# Design review: a minibinder against a Geothrix arabinanase-associated domain

The starting design is an 86-residue helical minibinder. Its target is an extracellular endo-alpha-(1->5)-L-arabinanase C-terminal domain-containing protein from Geothrix, possibly just one domain of it.

Target sequence: MLKTYRPFVMIACVLASAPCLLADDAATATGLVGTWEGKWEFADLSGKLVVKIASASGDTLKGESTWYGTAVGDFQDTFTKAKVKGREVKFPEPTMDFEVTLSEDGSTMVGTWTSPVATGKVTLARKK

Starting design: MSNGDYSNFSPKQRERILIYREVLENMIDYIEDEEDRRFLRRILRRLERVKSVEEFREIMEEFIEYAKKKDLRPAYFSFSKELPKD

All structures and shifts in binding described here come from computation, not measurement.

On binder helix 1, Arg16 forms a salt bridge with target Asp44, Ile19 and Val23 rest on target Phe42, and Asn26, Met27 and Tyr30 gather around target Val117. Helix 3 meets the target loop bearing Ala71 and Val72. Helix 4 sets Tyr76 against that loop and Phe77 against a largely aromatic patch around target Trp67 and Trp113.

Each candidate changes binder residues in the parent, the best design so far.

## Tyrosine in place of Asn26 and Ile64, leucine in place of Tyr76 and Phe79

Asn26 hydrogen-bonds to the backbone of target Val117. Ile64 and Tyr76 contact target Ala71, which Phe79 only grazes. The candidate is a large predicted regression. It has no reliable pose, so contacts cannot say which change is responsible.

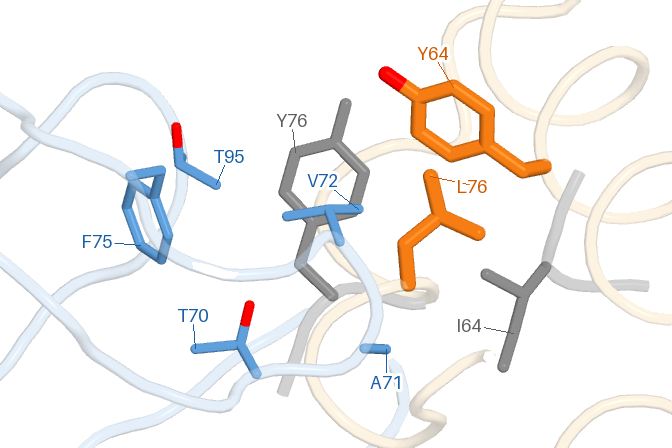
Leucine in place of Tyr76 and tyrosine in place of Ile64 near target Ala71, Val72 and Phe75, with old side chains gray, new ones orange and target residues blue. The close-ups each come from a single predicted structure, whose polar contacts are dashed; the discussion ignores those that don't recur across predictions.

## Methionine in place of Ile64, arginine in place of Tyr76, lysine in place of Phe77

Ile64 and Tyr76 lie against the target's Ala71 loop, and Phe77 covers the aromatic patch. These changes are expected to weaken binding greatly. No dependable pose emerges, though placing charges on such nonpolar surfaces is plausibly costly.

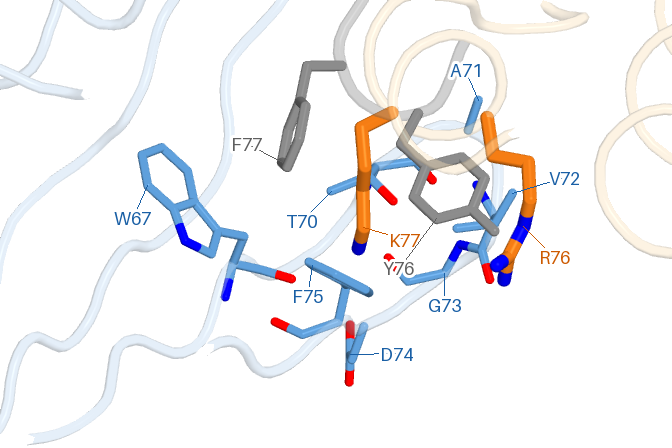
Lysine in place of Phe77 and arginine in place of Tyr76, overlaid on the parent's pose near target Trp67, Val72 and Phe75.

## Glutamate in place of Tyr30, Lys68 and Tyr76, histidine in place of Phe77

Tyr30 touches target Pro116 and Val117, Lys68 and Tyr76 touch target Val72, and Phe77 occupies the patch. Predicted binding is much weaker than the parent's. The placement is uncertain, but the loss of nonpolar surface may be to blame.

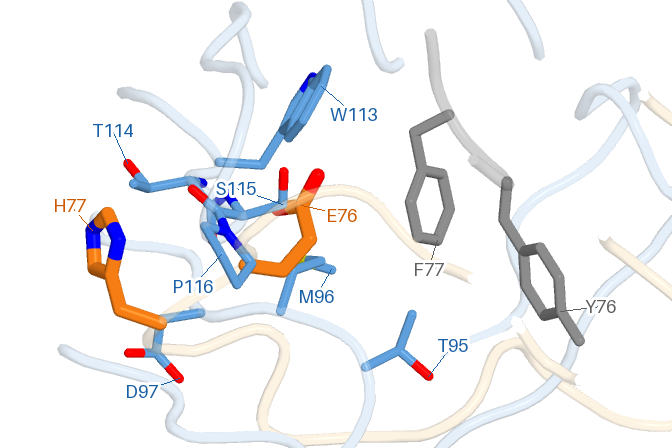
Histidine in place of Phe77 and glutamate in place of Tyr76, overlaid on the parent's pose with target Thr95, Met96 and Trp113.

## Histidine in place of Asn26, tryptophan in place of Pro74, proline in place of Phe77, alanine in place of Ser78

Asn26 and Pro74 meet target Val117, Phe77 the patch, and Ser78 target Phe42. This candidate is a predicted improvement and becomes the parent.

Trp74 lies against target Ser115 and Val117, while Pro77 keeps much of the patch and adds target Trp40. His26 and Ala78 retain their predecessors' packing. Hydrogen bonds to target Val117, Thr95 and Thr70 disappear, so better nonpolar fit may outweigh them, though no single change can be credited.

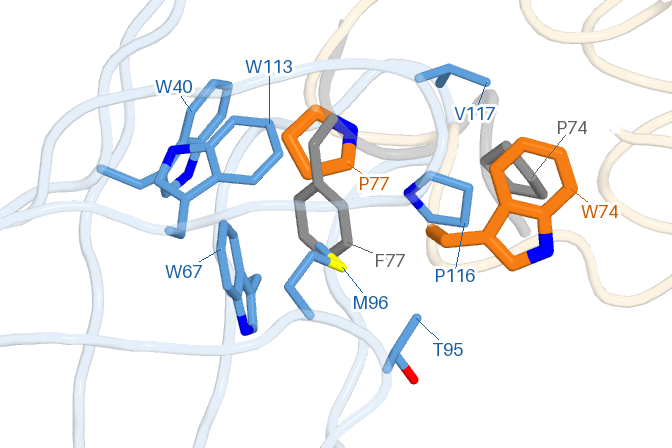
Proline in place of Phe77 and tryptophan in place of Pro74, with target Trp40, Trp67, Trp113 and Val117.

## Leucine in place of Ile19, glutamine in place of Ile64, threonine in place of Ala78

Ile19 and Ala78 touch target Phe42, and Ile64 touches target Ala71. The changes are expected to weaken binding sharply. Those contacts all survive, and Gln64 even adds a hydrogen bond to the backbone of target Ala71, so the contacts leave the loss unexplained.

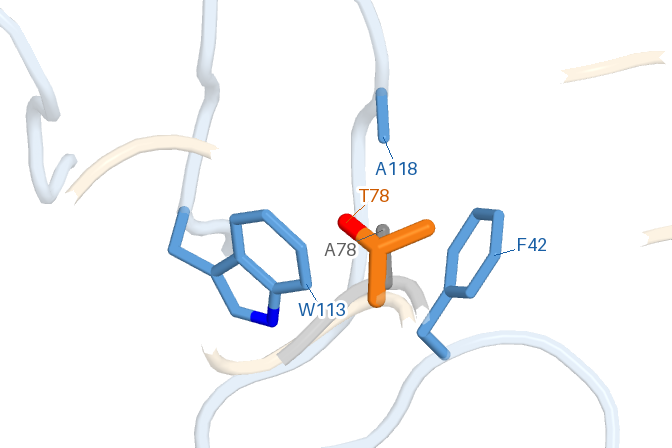
Threonine in place of Ala78, with target Phe42, Trp113 and Ala118.

## Methionine in place of Tyr20

In this parent, Tyr20 on helix 1 only brushes target Leu45. Computed binding improves, and the change is carried forward. Met20 makes no lasting target contact, so the gain has no evident source at the interface.

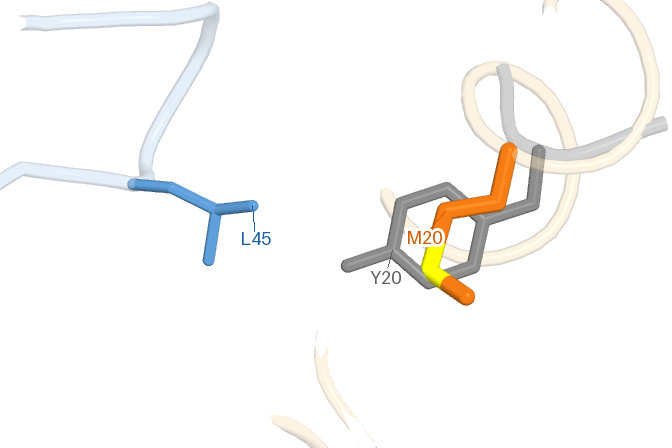
Methionine in place of Tyr20, with target Leu45.

## Valine in place of Trp74

Trp74 rests on target Thr95, Pro116 and Val117, and its backbone hydrogen-bonds to target Ser115. The prediction is a large regression from the parent.

Val74 keeps the hydrogen bond but no longer reaches target Thr95. Binder Arg73 also loses target Phe75 and Gln76, and binder Val23 loses target Val117. The broad indole ring probably both spans the target's loops and steadies its neighbours.

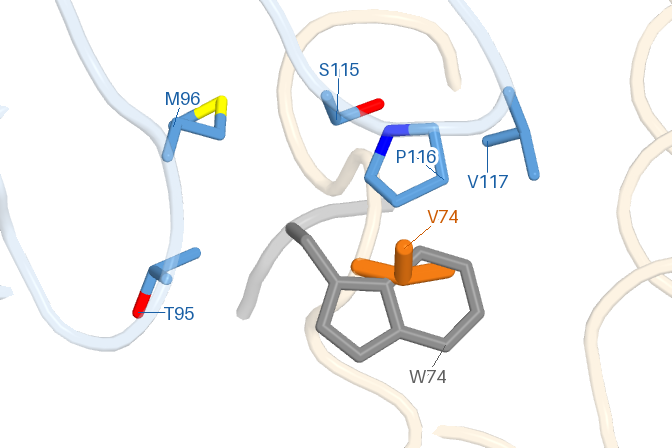
Valine in place of Trp74, with target Thr95, Ser115, Pro116 and Val117.

## Histidine in place of Tyr30, alanine in place of Lys68, lysine in place of Arg73

Tyr30 touches target Pro116, and Lys68 target Val72. Arg73 lies on target Phe75, hydrogen-bonds to the backbone of target Gln76 and pairs with target Asp77. The changes are expected to leave binding about as it is, and the parent stays.

His30 keeps its contact, Ala68 nearly loses its own, and Lys73 retains only target Phe75. The arginine's polar bonds therefore seem dispensable in this combination.

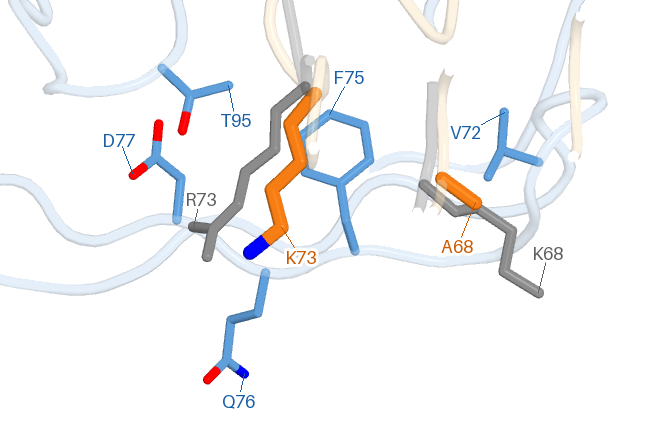
Lysine in place of Arg73 and alanine in place of Lys68, with target Val72, Phe75 and Asp77.

## Tyrosine in place of Arg16, isoleucine in place of Lys68, tryptophan in place of Arg73, glutamine in place of Tyr76

The arginines pair with target Asp44 and Asp77, while Lys68 and Tyr76 contact target Val72. Modelled binding falls far below the parent's. There is no trustworthy pose, but removing positive charge opposite both aspartates may contribute.

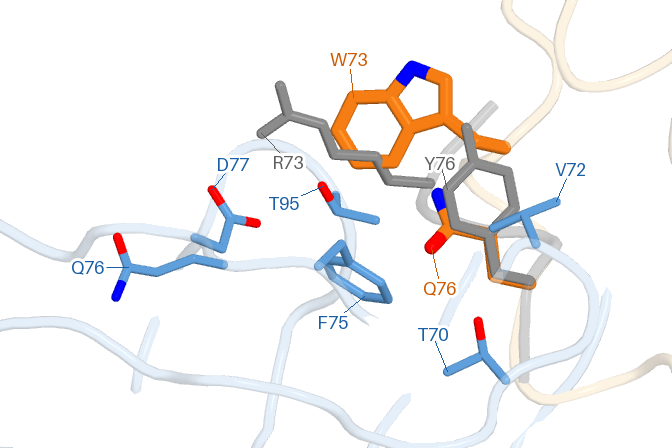
Glutamine in place of Tyr76 and tryptophan in place of Arg73, with target Val72, Phe75 and Asp77.

## Phenylalanine in place of Trp74 and Ala78, lysine in place of Tyr76

Trp74 bridges target Thr95 and Val117, and Ala78 touches target Phe42. Tyr76 covers target Val72 and Phe75 and shares a backbone hydrogen bond with target Ala71. The candidate is a steep predicted regression.

Phe74 only skims target Val117, and Lys76 loses target Ala71 and Val72. A salt bridge from Lys76 to target Asp77 and wider packing by Phe78 apparently fail to compensate.

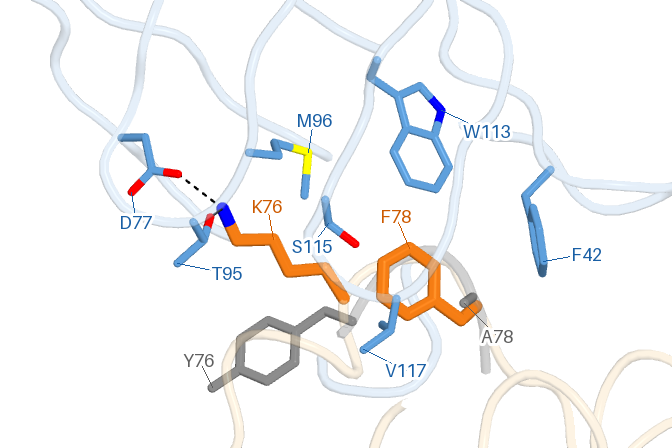
Lysine in place of Tyr76 and phenylalanine in place of Ala78, with target Phe42, Asp77 and Trp113.

## Valine in place of Arg73

Arg73 reaches from helix 4 to target Phe75, Gln76 and Asp77. The change is expected to weaken binding greatly. Val73 touches only target Thr95, which binder Trp74 now loses. Since lysine is tolerated without a salt bridge, what matters is probably a long, positive side chain that reaches target Phe75.

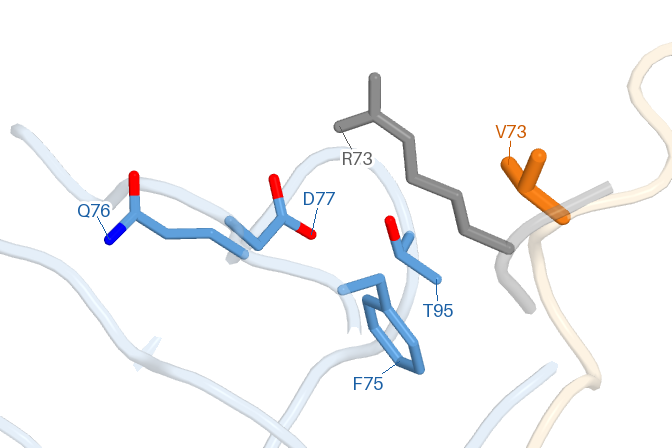
Valine in place of Arg73, with target Phe75, Gln76, Asp77 and Thr95.

## Arginine in place of Lys12, histidine in place of Met20, methionine in place of Pro77

Lys12 and Met20 have no consistent partner, while Pro77 touches target Trp40, Trp67, Met96 and Trp113. Predicted binding improves, making this candidate the parent.

Met77 adds target Thr70 and Phe75, and binder Trp74 gains target Trp113, although binder Val23 and Met27 lose target Val117. Arg12 stays free and His20 grazes target Leu45. Flexible methionine filling the aromatic patch is the likeliest explanation, but it is not tested alone.

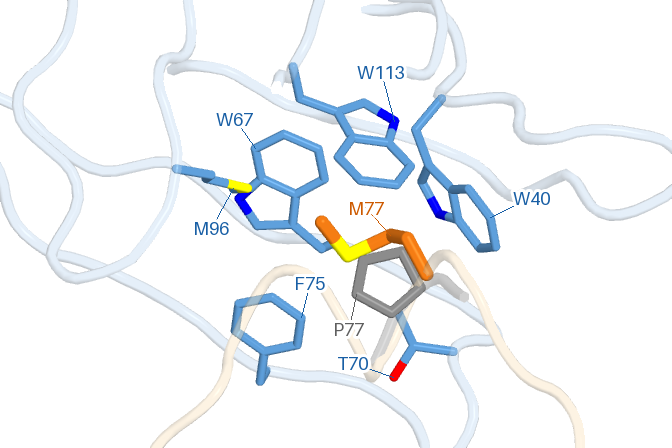
Methionine in place of Pro77, with target Trp40, Trp67, Phe75 and Trp113.

## Phenylalanine in place of Arg16, tyrosine in place of Ile64 and Leu72, histidine in place of Pro84

Arg16 pairs with target Asp44, and Ile64 touches target Ala71. Binder loop residues Leu72 and Pro84 brush target Thr95 and Asp44, respectively. A large regression is predicted. Without a settled pose, the removed charge and added bulk are only possible causes.

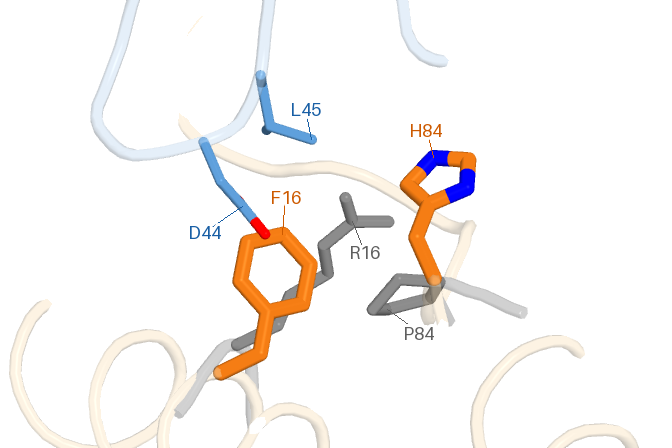
Phenylalanine in place of Arg16 and histidine in place of Pro84, overlaid on the parent's pose near target Asp44 and Leu45.

## Valine in place of Tyr30, glutamine in place of Ile64 and Trp74

Tyr30 covers target Pro116 and Val117, Ile64 meets target Ala71, and Trp74 has broad contacts that include target Thr95, Met96 and Trp113. The changes are expected to weaken binding severely.

Gln74 reaches only target Pro116 and Val117, and Val30 hardly makes contact. Lost aromatic packing plausibly outweighs new bonds from Gln64 to target Ala71 and from binder Arg12 to target Asp44.

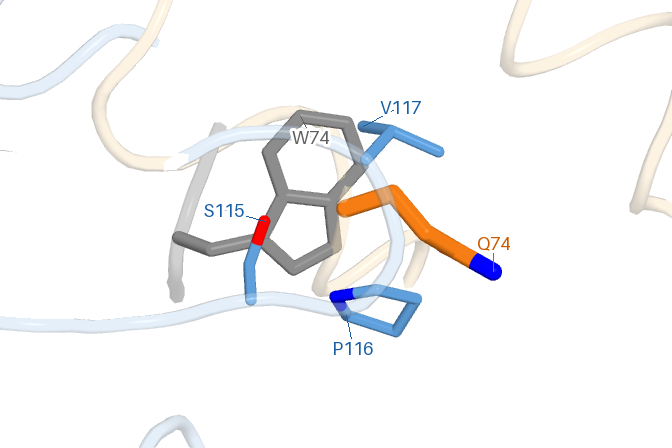
Glutamine in place of Trp74, with the parent overlaid on the new pose near target Ser115, Pro116 and Val117.

## Glutamate in place of Arg45

Arg45, on helix 2, makes no stable target contact. Computed binding is essentially unchanged, and the parent stays. Glu45 also finds no partner, which probably explains why the charge reversal is tolerated.

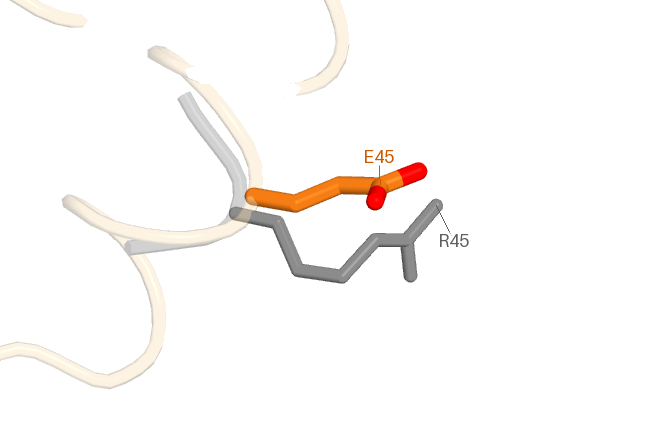
Glutamate in place of Arg45, with no target residue near enough to draw.

## Phenylalanine in place of Arg16, alanine in place of Val23, histidine in place of Arg73

The arginines pair with target Asp44 and Asp77, and Val23 rests on target Phe42. The candidate is a major predicted regression. Its placement is unresolved, but losing both long cations while trimming a nonpolar contact could loosen helices 1 and 4.

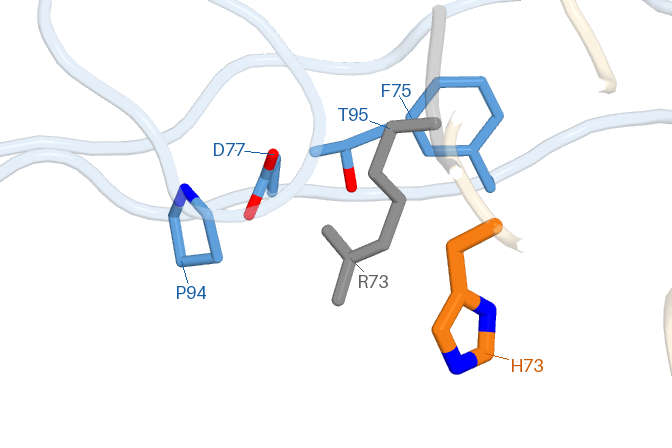
Histidine in place of Arg73, with target Phe75, Asp77 and Thr95.

## Leucine in place of Val23, threonine in place of Asp71, tyrosine in place of Met77

Val23 touches target Phe42, Asp71 skims target Pro94 and Thr95, and Met77 fills the patch. These changes are expected to weaken binding greatly. No reliable pose results. Tyrosine's hydroxyl may suit the patch poorly, though the other changes could be responsible.

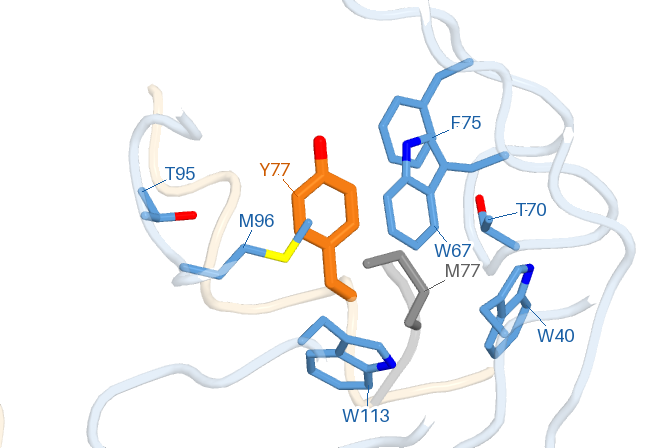
Tyrosine in place of Met77, overlaid on the parent's pose among target Trp40, Trp67, Met96 and Trp113.

## Glutamine in place of Arg16, tryptophan in place of His26, tyrosine in place of Arg73

His26 rests on target Val117, and the arginines engage target Asp44 and Asp77. Predicted binding is far weaker than the parent's. The pose is again uncertain, as in every candidate lacking both arginines, which suggests that they help orient the binder.

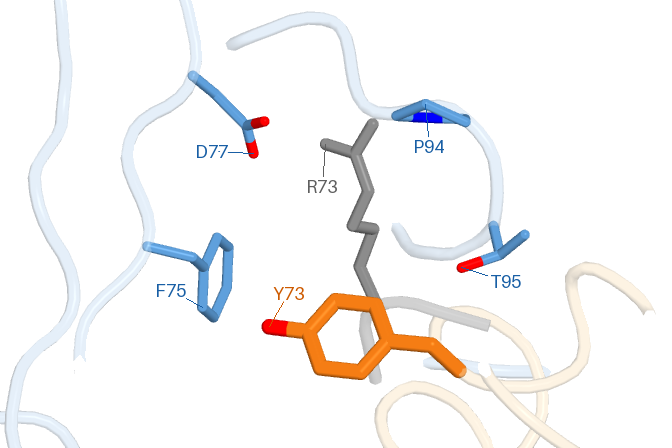
Tyrosine in place of Arg73, overlaid on the parent's pose near target Phe75, Asp77 and Thr95.

## The resulting design and what the target favors

The best design carries Arg12, His20, His26, Trp74, Met77 and Ala78. It is predicted to bind far better than the start, with a confidently modelled interface.

Final design: MSNGDYSNFSPRQRERILIHREVLEHMIDYIEDEEDRRFLRRILRRLERVKSVEEFREIMEEFIEYAKKKDLRWAYMAFSKELPKD

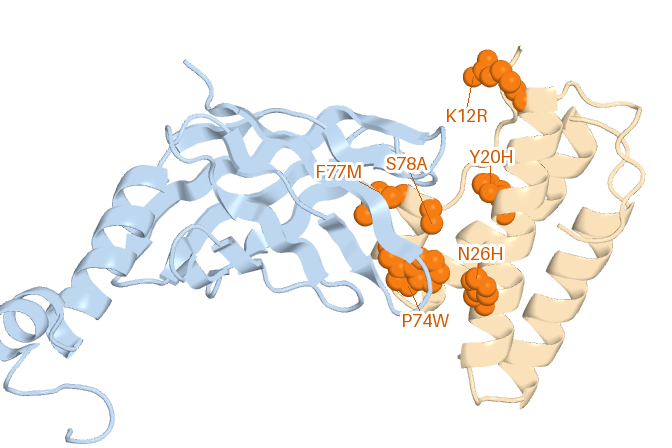
The whole final complex, with the target pale blue, the binder pale orange and side chains that differ from the start as orange spheres.

The predictions favor an interface centred on binder helix 4. Single changes give the clearest support for tryptophan at 74, between the target's Thr95 and Val117 loops, and for arginine at 73, reaching target Phe75, where lysine also appears acceptable. Position 77 seems to need a nonpolar side chain against the target's tryptophans, with methionine in the best design.

Combined changes give weaker support for keeping binder Tyr76 and Ile64 on the target's Ala71 loop, compact Val23 and Ala78 on target Phe42, and Arg16 opposite target Asp44.

The predictions disfavor valine at 73, smaller residues at 74 and, less certainly, lysine, histidine or tyrosine at 77. They also caution against trading nonpolar packing for an extra hydrogen bond or salt bridge.